Replacements in an antibody Fv modelled against ribosomal protein eL19

The target was a large ribosomal subunit protein eL19 domain-containing protein from leotiomyceta.

Target sequence: MRRQRVLRRLLVKYRASGKIDKHLYHELYHLSKGNTFKHKRALVEHIHRAKAEKQRERLLKDEMDAKRARTKAARERKLERAAAKKSALLEEAEE

Starting Fv, numbered sequentially along each chain: VH: QVQLVQSGAEVKKPGSSVKVSCKASGGSLFAGLNVISWVRQAPGQGLEWMGGILPIFGITNYAQKFQGRVTITADESTSTAYMELSSLRSEDTAVYYCARYVLGSPMDVWGQGTTVTVSS VL: DIQMTQSPSSVSTSVGDRVTITCRASQDIDDYLAWYQQKPGKAPKLLIYDADSLQSGVPSRFSGSGSGTDFTLTISTLQPEDFATYYCQQYYIKPFTFGGGTKVDIK

All structures and binding effects here were computed and may differ from what experiments would show.

(1) VH Y101D/L103Y and VL Y32N altered CDR-H3 and CDR-L1 of the starting Fv, which had no reliable pose and thus no assignable contacts. Predicted binding strength seemed lower than for the parent sequence. The variant also lacked a reliable pose, leaving the decline unexplained.

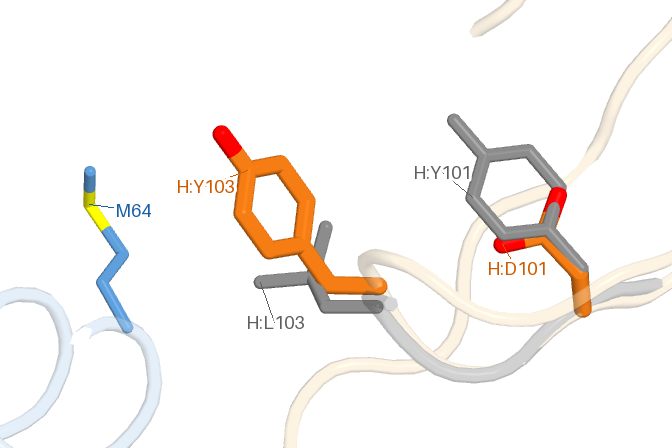
VH L103Y/Y101D with target Met64, showing old side chains in gray, new ones in orange and target residues in blue. The close-ups each come from a single predicted structure, whose polar contacts are dashed; the text goes by what most predictions agree on, which may be fewer bonds.

(2) VL D31N/Y32F/Y92L removed a charge and two hydroxyls from CDR-L1 and CDR-L3, at positions without known partners. Relative to the parent sequence, they made the Fv a poorer predicted binder. Its placement remained uncertain.

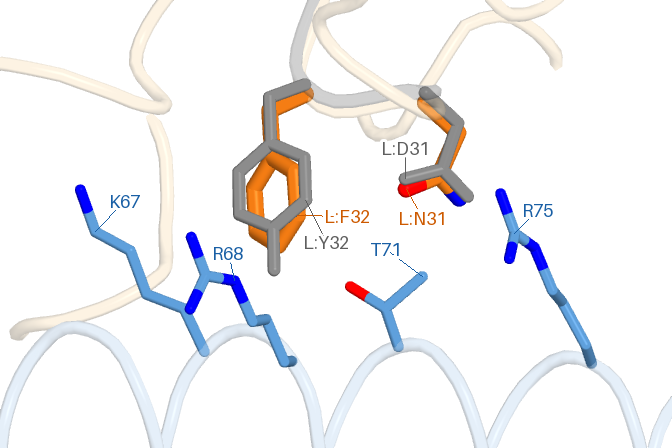
VL Y32F/D31N with target Lys67, Arg68, Thr71 and Arg75.

(3) VH Y101F/G104L and VL D31Y made CDR-H3 and CDR-L1 more hydrophobic, again at residues with no established contacts. Computationally, the variant bound unfavorably compared with the parent sequence. The added nonpolar surface produced no defined interface.

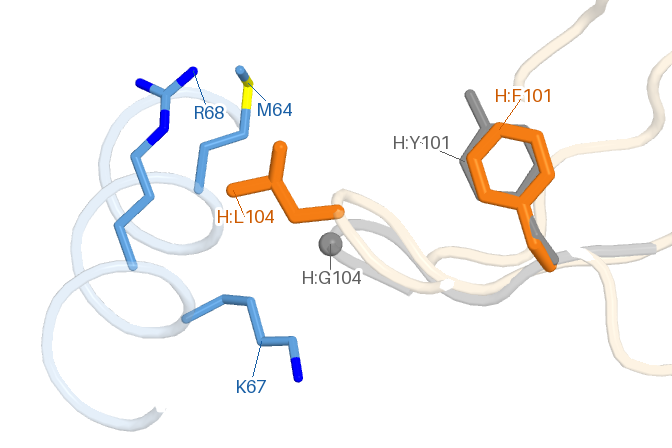
VH G104L/Y101F with target Met64, Lys67 and Arg68.

(4) VH I59A and VL D31S/D50Y shortened a CDR-H2 side chain and removed two acidic groups, none with a known partner. They left the Fv a weaker predicted binder. No dependable pose emerged to suggest why.

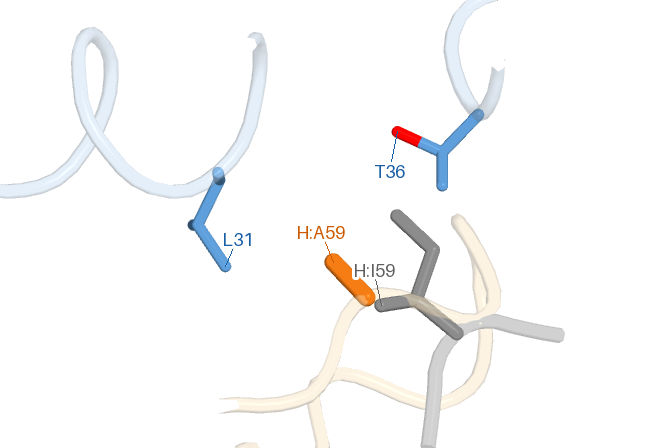
VH I59A with target Leu31 and Thr36.

(5) VL D50H exchanged a CDR-L2 aspartate, with no assignable contacts, for histidine. Adding it was predicted to tighten binding, and the variant became the parent sequence. A defined pose appeared, in which VL His50 hydrogen-bonded to target His23 and lay against it. An imidazole offers both polar atoms and a flat face, which probably helped anchor VL.

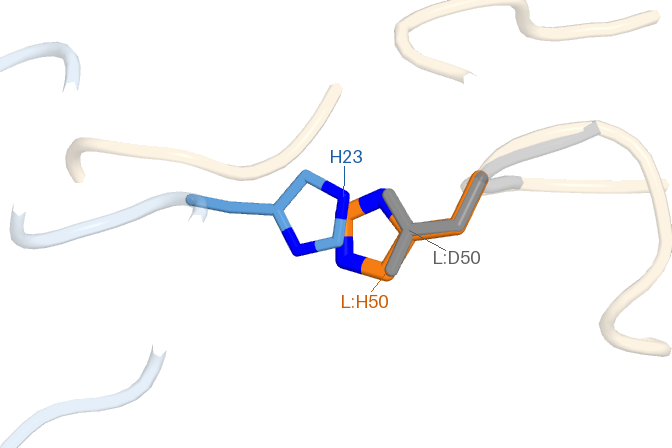
VL D50H with target His23.

(6) VL D30A/H50S/Y92I replaced Asp30, salt-bridged to target Lys22; His50, paired with target His23; and Tyr92, which rested on target His26 and hydrogen-bonded to it through the backbone. Predicted binding strength seemed far lower than for the parent sequence. The pose became unreliable, plausibly because neighboring anchors were removed together.

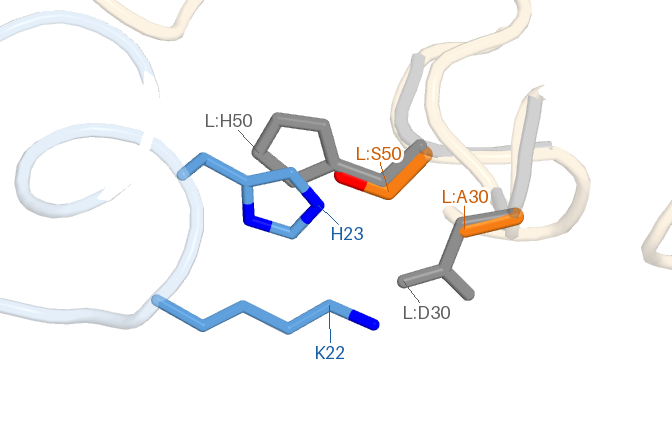
VL H50S/D30A with target Lys22 and His23.

(7) VH F57L and VL Y32Q/H50N removed three rings. VH Phe57 had touched target Ala42, Leu43 and His46; VL Tyr32 had hydrogen-bonded to the target Lys22 backbone and contacted His23 and His26; VL His50 had engaged target His23. Relative to the parent sequence, the variant was a much poorer predicted binder. No settled pose remained, suggesting that the new side chains could not reproduce the rings' combined packing.

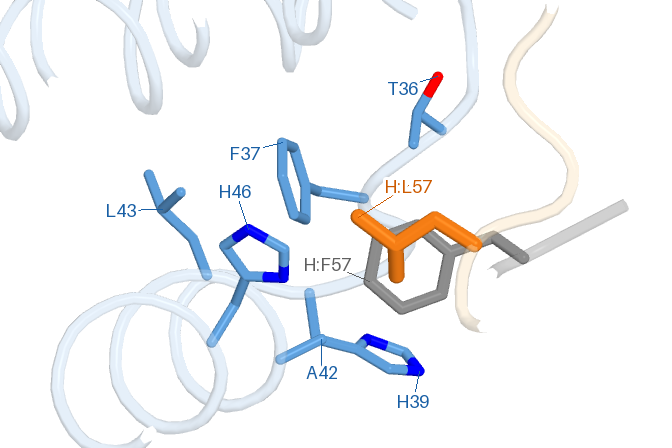
VH F57L with target Thr36, Phe37, Ala42, Leu43 and His46.

(8) VH G32P/I59R/V102W changed each heavy-chain CDR. Ile59 had touched target Leu31, whereas Gly32 and Val102 had no persistent partners. Computationally, the variant bound far more favorably than the parent sequence and succeeded it. VH Pro32 met target His46, Arg49 and Ala50, and VH Trp102 covered target Ala50, Glu53, Lys54 and Glu57. VH Arg59 hydrogen-bonded to Thr36 and the Gly34 backbone in the target loop. VH Arg100 gained a salt bridge to target Glu57, although VH Tyr101 and Gly104 lost hydrogen bonds to target Glu27. Broader helix coverage and polar contact with the loop probably outweighed those losses, but no replacement was tested alone.

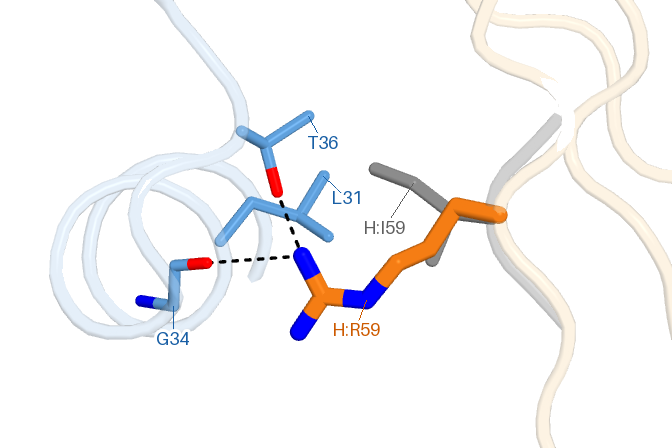
VH I59R with target Leu31, Gly34 and Thr36.

(9) VL Y92L replaced the CDR-L3 tyrosine that contacted target His26 through both ring and backbone. It left the Fv about as good a predicted binder, and the parent sequence was kept. Leucine still touched His26 without the hydrogen bond, suggesting that neither that bond nor the ring was essential.

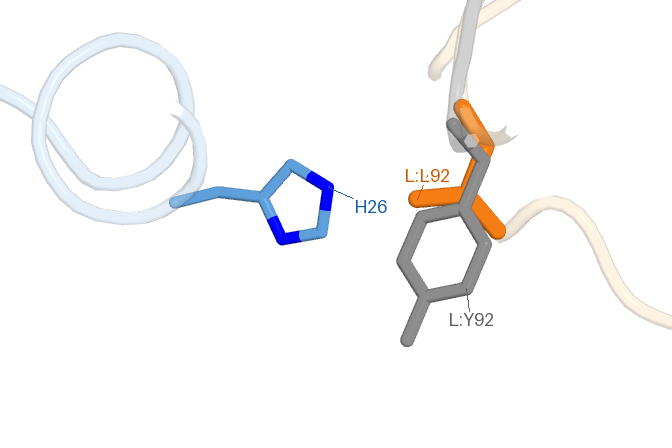
VL Y92L with target His26.

(10) VH F57L/S105Q and VL Y32L were made together. VH Phe57 now lay against target Thr36, Phe37 and His46, VH Ser105 grazed target Lys54, and VL Tyr32 engaged target Lys22, His23 and His26. Adding these replacements was predicted to weaken binding greatly. The pose again became uncertain. As in variant 7, both aromatic residues had been removed, so at least one probably mattered.

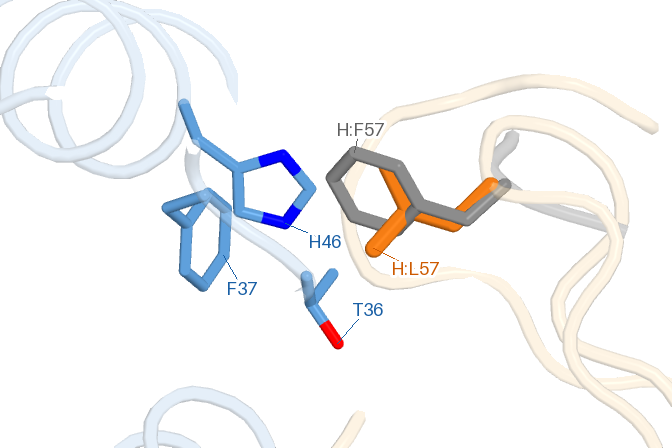
VH F57L with target Thr36, Phe37 and His46.

(11) VH A31R/F57H/Y101R replaced Ala31, which only brushed target Glu53; Phe57, against target Thr36, Phe37 and His46; and Tyr101, which had no stable partner. Predicted binding strength seemed higher than for the parent sequence, and all three were carried forward. VH Arg31 formed salt bridges with target Glu53 and Glu57, and VH Arg101 with target Glu27. VH His57 preserved the ring packing and added a hydrogen bond to the target Thr36 backbone, while VH Trp102 traded packing on target Glu57 for a hydrogen bond. Charge complementarity probably contributed, though the individual effects were not separated.

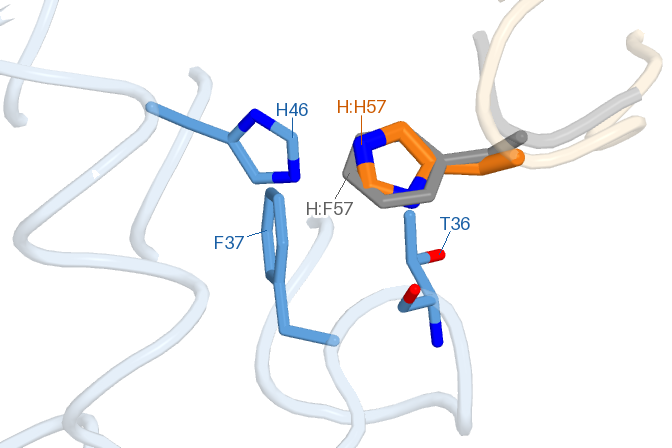
VH F57H with target Thr36, Phe37 and His46.

(12) VL Y92P put proline in place of the tyrosine beside target His26. Relative to the parent sequence, it gave a roughly equivalent predicted binder and was not adopted. Proline scarcely reached His26, and VH Leu103 lost contact with target Leu24 and Leu28. The contacts did not explain why these losses were tolerated.

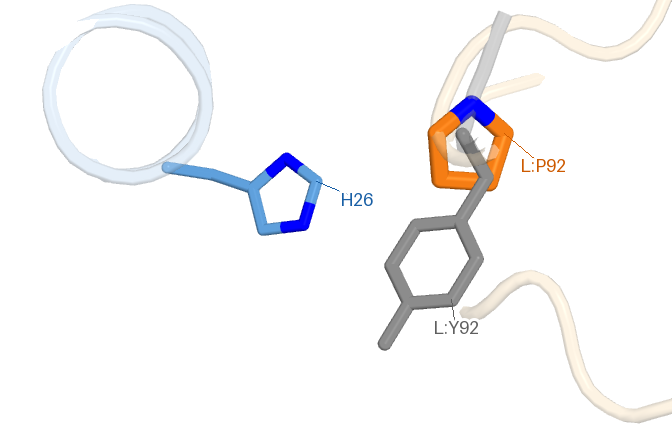
VL Y92P with target His26.

(13) VH L54N/R101K and VL S56R were combined. VH Leu54 had skimmed target Leu31 and Thr36, and VH Arg101 had paired with target Glu27. VL Ser56 had touched target Arg58 and hydrogen-bonded to Lys61 and Asp62. Computationally, the variant bound unfavorably compared with the parent sequence. VH Lys101 kept the salt bridge, VH Asn54 remained marginal, and VL Arg56 formed a salt bridge with target Asp62. However, VL position 56, VH His57 and VH Trp102 lost hydrogen bonds, which may have outweighed the new charge pair.

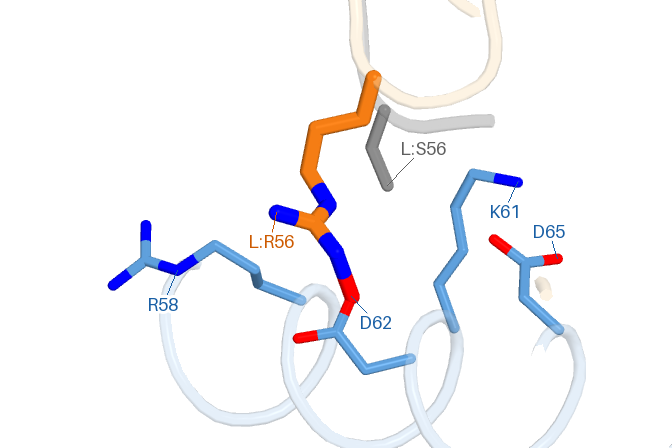
VL S56R with target Arg58, Lys61, Asp62 and Asp65.

(14) VH G104Y replaced a CDR-H3 glycine whose backbone was again hydrogen-bonded to target Glu27. It left the Fv a far weaker predicted binder than the parent sequence. Tyrosine reached target His23, Leu24 and Lys54, but the backbone bond disappeared. VH Leu33 lost contact with target Leu24 and Ile47, and VH Leu103 with Leu24. The bulky ring probably displaced its neighbors from this hydrophobic patch.

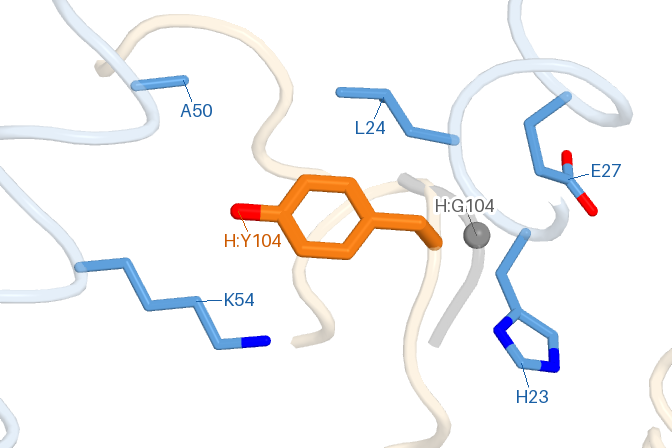
VH G104Y with target His23, Leu24, Glu27, Ala50 and Lys54.

(15) VH L33I/R59K/R100A replaced Leu33, nestled against target Leu24, His46, Ile47 and Ala50; Arg59, which touched target Leu31 and hydrogen-bonded to Thr36; and Arg100, paired with target Glu57. Adding them was predicted to make binding much weaker than for the parent sequence. VH Ile33 retained only slight contact with target Leu24, VH Lys59 touched target Thr36 without bonding, and VH Ala100 had no lasting partner. VH Arg31 also lost its bridge to target Glu57. Isoleucine's earlier branching may have fitted poorly, but any of these losses could have contributed.

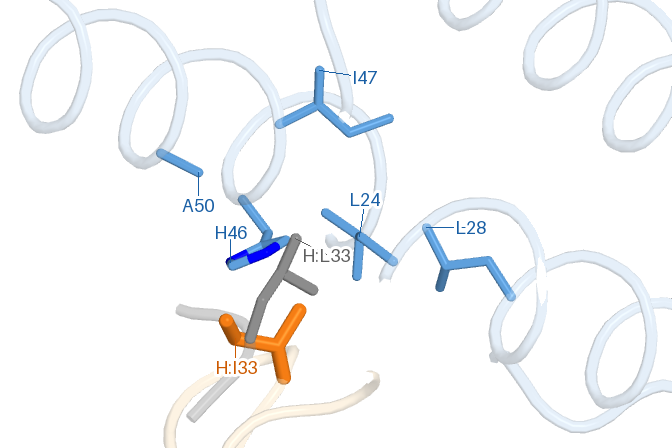
VH L33I with target Leu24, Leu28, His46, Ile47 and Ala50.

(16) VL Y92T introduced a small polar residue where tyrosine lay on target His26. Predicted binding strength seemed about level with the parent sequence, which was retained. Threonine made only glancing contact with His26. Together with leucine and proline, this suggested that the position contributed little.

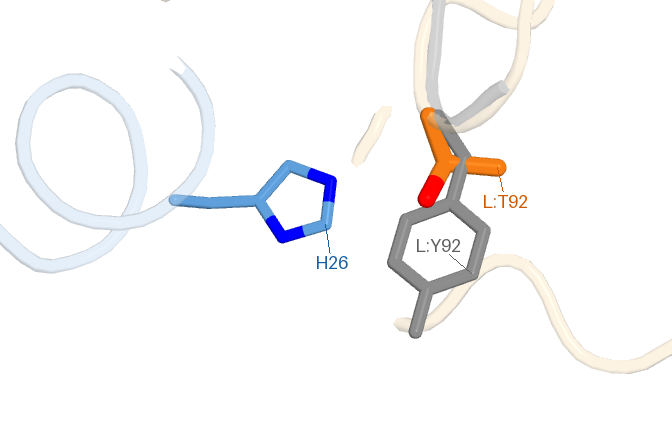
VL Y92T with target His26.

The best design was variant 11, carrying VH A31R/G32P/F57H/I59R/Y101R/V102W and VL D50H. It had a confidently modelled interface and was predicted to bind far better than the starting Fv.

Final sequence: VH: QVQLVQSGAEVKKPGSSVKVSCKASGGSLFRPLNVISWVRQAPGQGLEWMGGILPIHGRTNYAQKFQGRVTITADESTSTAYMELSSLRSEDTAVYYCARRWLGSPMDVWGQGTTVTVSS VL: DIQMTQSPSSVSTSVGDRVTITCRASQDIDDYLAWYQQKPGKAPKLLIYHADSLQSGVPSRFSGSGSGTDFTLTISTLQPEDFATYYCQQYYIKPFTFGGGTKVDIK

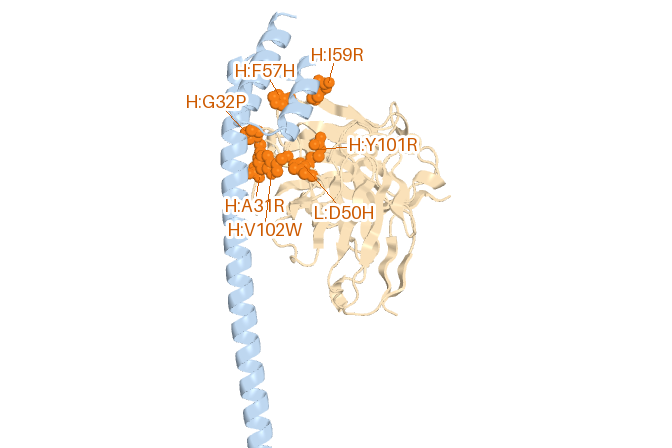
The final complex, with the target in pale blue, the Fv in pale orange and side chains differing from the start as orange spheres.

Overall, the predictions favored a hydrophobic center bordered by matched charges. VH Pro32, Leu33, Trp102 and Leu103 covered the target helices around Leu24, Leu28, Ile47 and Ala50. Arginines at VH 31, 100 and 101 met target Glu53, Glu57 and Glu27, while VL Asp30 and Asp31 met target Lys22. The target loop at Thr36 suited a hydrogen-bonding ring at VH 57 and arginine at VH 59. Target His23 suited histidine at VL 50, the only improvement isolated by a single replacement, with VL Tyr32 alongside.

The predictions disfavored bulk at VH Gly104, removal of the rings at VH 57 and VL 32 together, and the combined replacement of VH Leu33, Arg59 and Arg100. VL 92 accepted varied side chains without predicted gain. Most other preferences rested on grouped replacements and modelled contacts, and were correspondingly less certain.